Engineer: The target is an MmcQ-like protein from Micrococcales: MFTIEDAMTACAAFPATELSYPFGEDTPVFKVVGKVFAVLDAEQGPGRITLKADPEDAKALVSTFAEVIPGYHMNKKHWITVALPSATVPAEDLIRDSWELVVAGLPRHQRPQG

The starting nanobody, numbered sequentially along the chain, is: EVQLQASGGGLVQAGGSLRLSCAASGSNYVTLNLAWYRQSPGKERELVAKSKPSYSIQADSVKGRFTISNDAAKNTVDLQMNSLKPEDTAVYYCNARFRFLPSPYYDVLSVWGQGTQVTVSS

In silico complex, binder last:
Amino acid sequence: MFTIEDAMTACAAFPATELSYPFGEDTPVFKVVGKVFAVLDAEQGPGRITLKADPEDAKALVSTFAEVIPGYHMNKKHWITVALPSATVPAEDLIRDSWELVVAGLPRHQRPQG
Amino acid sequence: EVQLQASGGGLVQAGGSLRLSCAASGSNYVTLNLAWYRQSPGKERELVAKSKPSYSIQADSVKGRFTISNDAAKNTVDLQMNSLKPEDTAVYYCNARFRFLPSPYYDVLSVWGQGTQVTVSS
């Protein structure tokens, strides 16, 4: 089972990751170089995480995994929301994909060093 | 430099099967994902299936009929196509997204193989 606690740990482990709570204690937001790559929400129920994805991947993920829906309160073409805990969704890989997509959108000189 | 070589296309009757193969060559890179796309005349290129380290995804139109698989020992990605239909007729392209080593800026690059024709007759 991949839990919301596991998601917090995975998000925090990436280079240049910043954690804040702009919407309150129950809604951690992770950024890299000022850009959001993960929004966690445990306020209502067991938890969920909203992540950036390529539009074609987002569409396919929603159709492949019952736990994945189009991004809650985000651009639905570029974001997905994953219900947690989950035993089937590859959430750690999706978190990494989100971080990498956001980094790829930064000017090269602003990117974290790897 | 990274290069992809696609093979395995051909003519098959509806209900039949084909297996496409895509071989990656080159050095000093890691592959982030490997994918098969297809393009029918008059249509845009569309994703068929994508393989990532821990999972794969498929287009709805091929779900249950096509299976993507990796063989790290052969540096290949294969697409097993079963229960083929005339609407599966297309040129199939493999694609790799990869990162050179070293990659201090996390650059992700993309390379396409040449197409291989799949024709499904009714």

Analyst: All structures and effects on binding here are computed predictions, not laboratory measurements.

Engineer: What does Q58Y do? The binder's Gln58, in CDR2, only grazes the target's Ala60.

Analyst: The modelled interface improves, and this mutant becomes the parent. Tyr58 grazes Ala60 just as lightly, so the contacts don't explain the gain.

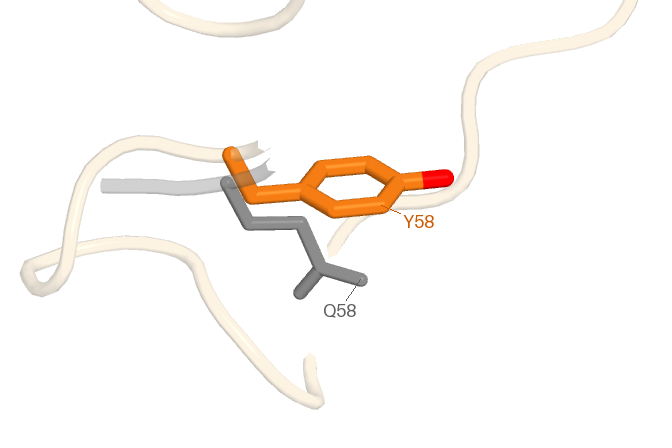
Q58Y, with no target residue near enough to draw; close-ups show old side chains in gray, new ones in orange and target residues in blue. Dashes in these pictures mark polar contacts in a single prediction; only those that persist from model to model count as bonds in the text.

Engineer: And Y29F/L32R in CDR1? Tyr29 has no steady contact, and Leu32 just brushes the target's Glu100.

Analyst: Predicted affinity rises, so both mutations carry forward. Phe29 stays off the target, while Arg32 forms a salt bridge with Glu100. That pairing plausibly outweighs the like charge of the target's nearby Arg96 and a lost backbone hydrogen bond from the binder's Leu47 to Glu56, though neither mutation appears alone.

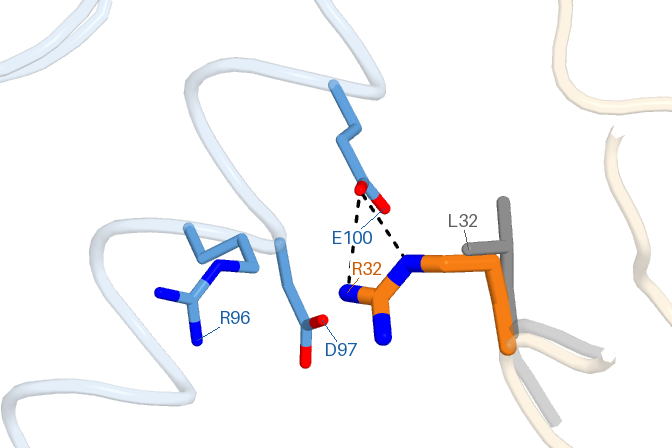
L32R with the target's Arg96, Asp97 and Glu100.

Engineer: What about Y58F/Y106H? Tyr58 skims Ala60. Tyr106, in CDR3, lies against the target's Trp99, Glu100 and Gly114, hydrogen-bonds to Glu100 and pairs backbone to backbone with Pro112.

Analyst: It is inferior by the score, and the parent stays. Phe58 still skims Ala60. His106 touches Trp99 and Val103 and bonds to the Pro112 backbone, but loses Glu100. The shorter side chain may be responsible, although the missing hydroxyl at 58 could contribute.

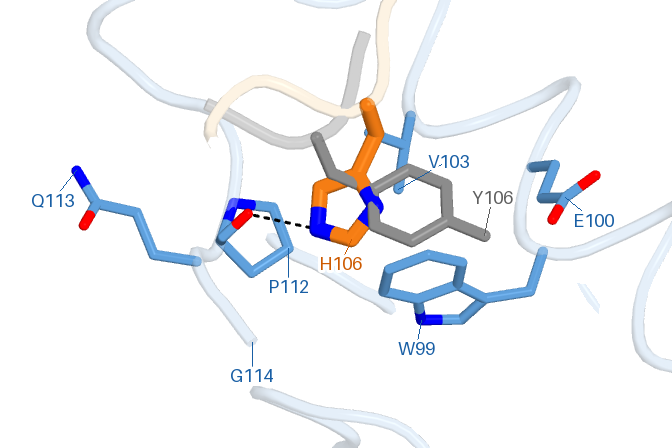
Y106H with the target's Trp99, Glu100, Val103, Pro112, Gln113 and Gly114.

Engineer: How does V30I fare? Val30, in CDR1, makes no lasting contact with the target.

Analyst: Predicted affinity is essentially unchanged, and Val30 is retained. Ile30 makes none either, so its extra carbon seems to have nothing to engage.

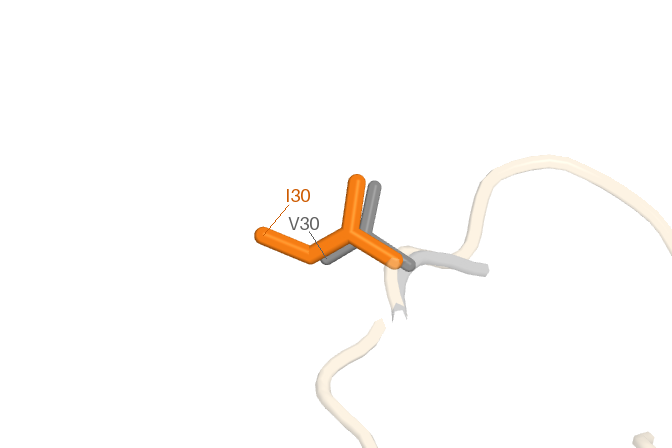
V30I, with no target residue within drawing range.

Engineer: Take R99N. The binder's Arg99, in CDR3, has only a glancing contact with the target's Gly114.

Analyst: The modelled interface deteriorates sharply, so Arg99 stays. Asn99 has no steady contact, and its neighbours shift: the binder's Tyr105 leaves the target's Arg108 and His109, and Tyr106 loses its hydrogen bond to Glu100. A long, positive side chain may help organize the loop beside this acidic patch.

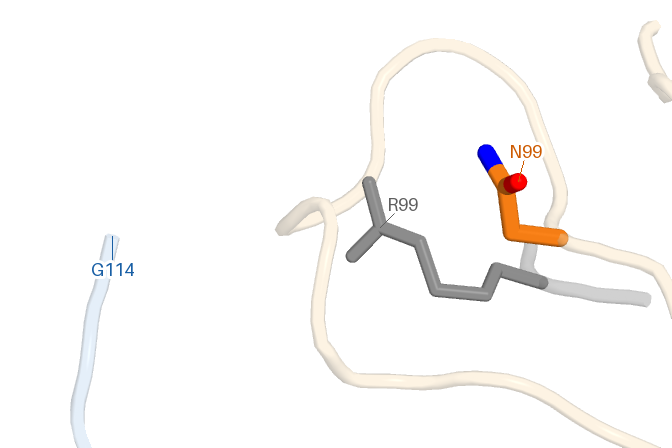
R99N with the target's Gly114.

Engineer: What happens with R32T/V108I? Arg32 bridges to Glu100 near Arg96, and the binder's Val108, in CDR3, lightly touches Glu100.

Analyst: The pair is expected to reduce affinity and is dropped. Ile108 rests more fully on Glu100, but Thr32 no longer reaches the target. The added packing probably cannot replace the salt bridge.

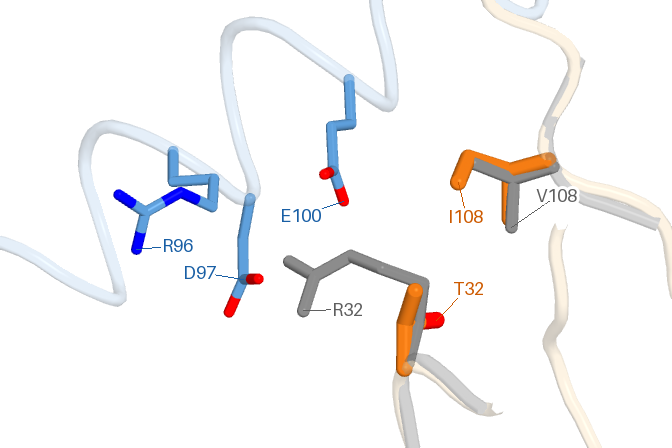
R32T/V108I with the target's Arg96, Asp97 and Glu100.

Engineer: And R32L/D107H? Besides Arg32's link to Glu100, this concerns CDR3's Asp107, which leans on the target's Arg108 and forms salt bridges with it and Arg111.

Analyst: Predicted affinity falls steeply, and the parent stands. The mutant cannot be placed reliably, so its contacts are unknown. Removing charge partners from two patches at once is a likely cause, but their shares can't be separated.

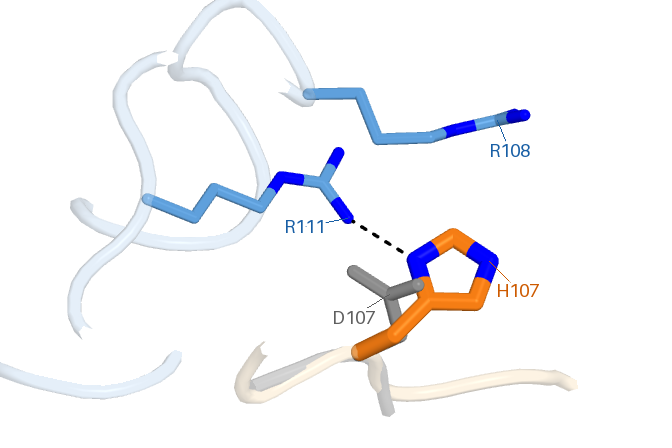
D107H with the target's Arg108 and Arg111.

Engineer: What of Y105I/Y106V? Tyr105 sits against the target's Arg108 and His109, and Tyr106 spans Trp99, Glu100, Pro112 and Gly114.

Analyst: This mutant is far inferior by the score, so both tyrosines remain. Ile105 merely brushes Arg108 and the target's tail. Val106 keeps Trp99 and the Pro112 backbone bond but loses Glu100. Smaller aliphatic side chains apparently cannot supply the rings' broad surfaces or Tyr106's hydrogen-bonding tip.

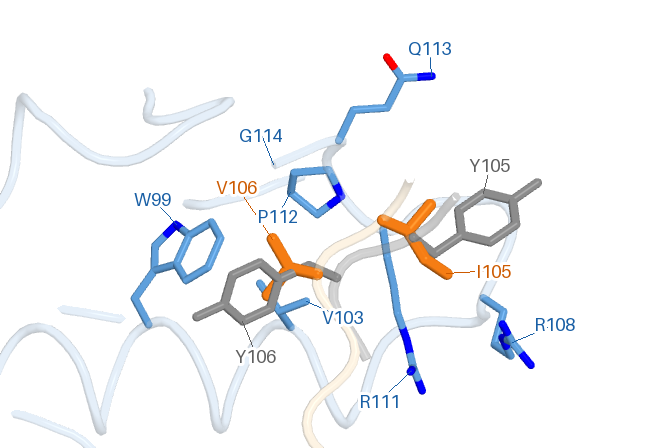
Y105I/Y106V with the target's Trp99, Val103, Arg108 and Arg111 through Gly114.

Engineer: How about Y55K? Tyr55, in CDR2, nestles against the target's Leu61, Pro90 and Leu94 and hydrogen-bonds to Asp97.

Analyst: It is expected to reduce affinity greatly and is not kept. No dependable binding arrangement emerges. Lysine could in principle pair with Asp97, but it would probably cover that hydrophobic patch poorly and be costly to bury.

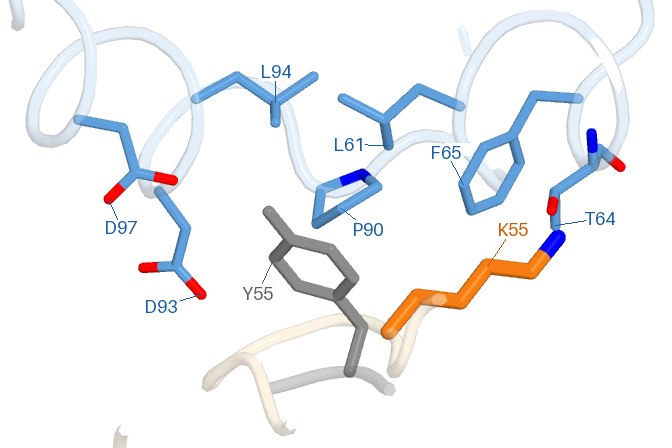
Y55K laid onto the parent's pose, with the target's Leu61, Thr64, Phe65, Pro90, Asp93, Leu94 and Asp97.

Engineer: Consider K50E/D107S. Lys50, in CDR2, lies against the target's Asp57 in a salt bridge, and Asp107 pairs with Arg108 and Arg111.

Analyst: The modelled interface deteriorates badly, leaving the parent in place. Glu50 puts a negative charge beside Asp57, and Ser107 offers just a hydrogen bond to Arg111. Repulsion at one site and lost attraction at the other could both contribute.

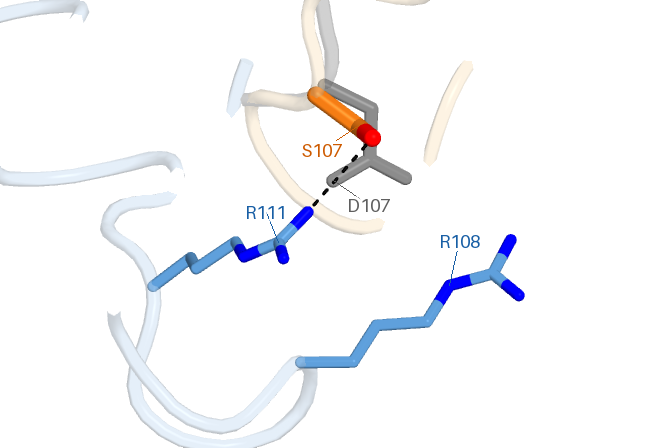
D107S with the target's Arg108 and Arg111.

Engineer: What does L34M/K52S give? Leu34, in CDR1, has no steady contact, while Lys52, in CDR2, forms salt bridges with the target's Asp57 and Asp97.

Analyst: The mutant is superior by the score and becomes the parent. Neither new residue holds on to the target, but Arg32 now packs against Glu100, and Leu47 regains its backbone bond to Glu56. The binder may seat better, though which mutation helps is unclear. Lys52's salt bridges appear dispensable in this combination.

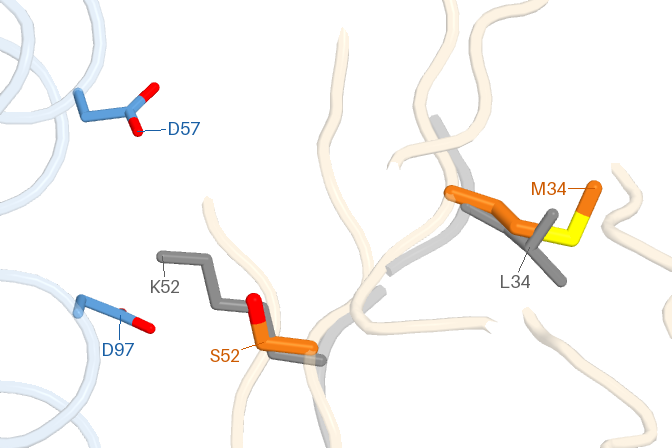
L34M/K52S with the target's Asp57 and Asp97.

Engineer: And P53S/S54T in CDR2? Pro53 grazes the target's Arg96, and Ser54 hydrogen-bonds to Asp93.

Analyst: The modelled interface holds about level, so the parent is unchanged. Ser53 loses the faint contact, while Thr54 preserves the hydrogen bond and adds packing on Asp93. Either small hydroxyl side chain seems to serve at 54.

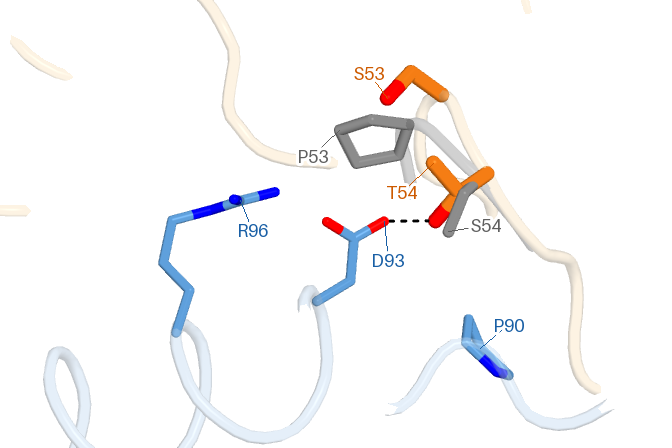
P53S/S54T with the target's Pro90, Asp93 and Arg96.

Engineer: What about Y55H/Y106W? Tyr55 now touches Leu61, Pro90, Asp93 and Leu94 and bonds to Asp97. Tyr106 still engages Trp99, Glu100, Pro112 and Gly114.

Analyst: Predicted affinity falls a long way, and both are discarded. The complex is too uncertain to read contacts from. Histidine is smaller and more polar, tryptophan bulkier, and both lack the hydroxyl, so aromaticity alone seems insufficient at one site or both.

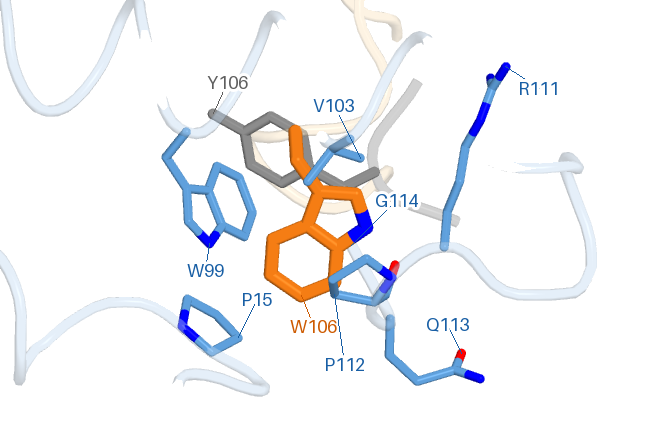
Y106W laid onto the parent's pose, with the target's Pro15, Trp99, Val103 and Arg111 through Gly114.

Engineer: How does P102G/S110D turn out? Both residues are in CDR3, and neither steadily touches the target.

Analyst: The pair is expected to enhance affinity, making this the new parent. Neither replacement makes steady contact, but the binder's Ser103 gains a hydrogen bond to the target's Arg108. Meanwhile Arg32 loses a salt bridge to Asp97, and Asp107 its packing on Arg108. Glycine's flexibility or the added charge may let the loop settle differently, but the contacts leave the cause open.

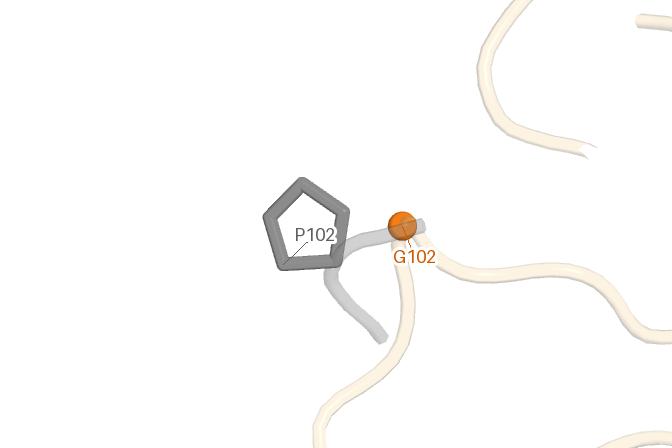
P102G, with no target residue close enough to show.

Engineer: And P104G/Y106K? Pro104, in CDR3, has a backbone hydrogen bond with the target's Gly114, and Tyr106 holds Trp99, Glu100, Pro112 and Gly114.

Analyst: The modelled interface deteriorates severely, so neither carries forward. Gly104 only skims the target's tail. Lys106 moves to Arg108, Arg111 and Gln113, while Tyr105 swaps Arg108 for Trp99. The binder's Arg97 also loses its salt bridge to Asp54. Losing both proline's rigidity and tyrosine's ring probably rearranges the loop.

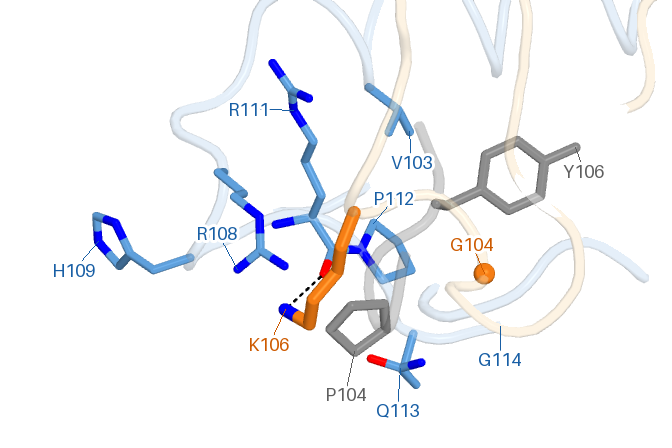
P104G/Y106K with the target's Val103, Arg108, His109 and Arg111 through Gly114.

Engineer: What does R99K do? Arg99 still makes only its slight contact with Gly114.

Analyst: Predicted affinity stays about the same, and Arg99 is kept. Lys99 grazes Gly114 too. Tyr106 gains the target's Val103, while the Ser103 bond to Arg108 and the Asp107 bridge to Arg111 disappear. Since lysine serves where asparagine did not, length or positive charge seems to be what counts.

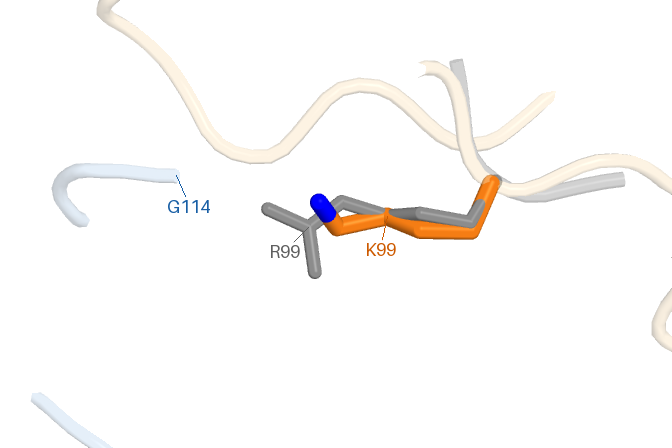
R99K with the target's Gly114.

Engineer: Which design comes out best overall?

Analyst: The one carrying Y29F/L32R/L34M/K52S/Q58Y/P102G/S110D. It is far superior to the start by the score, with a confidently predicted interface: EVQLQASGGGLVQAGGSLRLSCAASGSNFVTRNMAWYRQSPGKERELVAKSSPSYSIYADSVKGRFTISNDAAKNTVDLQMNSLKPEDTAVYYCNARFRFLGSPYYDVLDVWGQGTQVTVSS

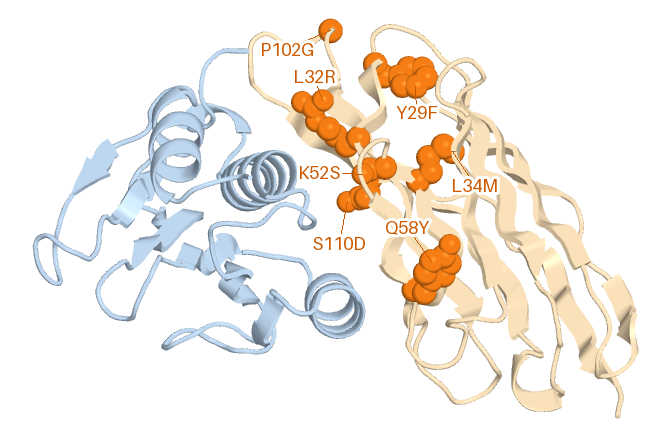
The whole final complex, with the target in pale blue, the binder in pale orange and side chains that differ from the start as orange spheres.

Engineer: So what does this target want from a binder?

Analyst: The predictions favor tyrosine at binder position 55, covering the target's Leu61, Pro90 and Leu94 and bonding to Asp97. They also favor Tyr106 against Trp99 and Glu100, and Tyr105 against Arg108 and His109, though those two changed only in combinations.

Around these rings they favor matched charges: the binder's Arg32 facing Glu100, Lys50 facing Asp57, Arg97 facing Asp54, and Asp107 facing Arg108 and Arg111. Position 99 suits arginine or lysine, and 54 a small hydroxyl side chain for Asp93. The binder's Leu47, Ile57, Asp60 and Lys63 contact the helix running from Glu56 to Thr64, but their preferences are untested.

The predictions argue against replacing those tyrosines, putting an acid opposite Asp57, neutralizing Asp107 or placing a short, neutral residue at 99. Not every salt bridge appears necessary, as Lys52 shows, and positions with little direct contact can still offer predicted gains.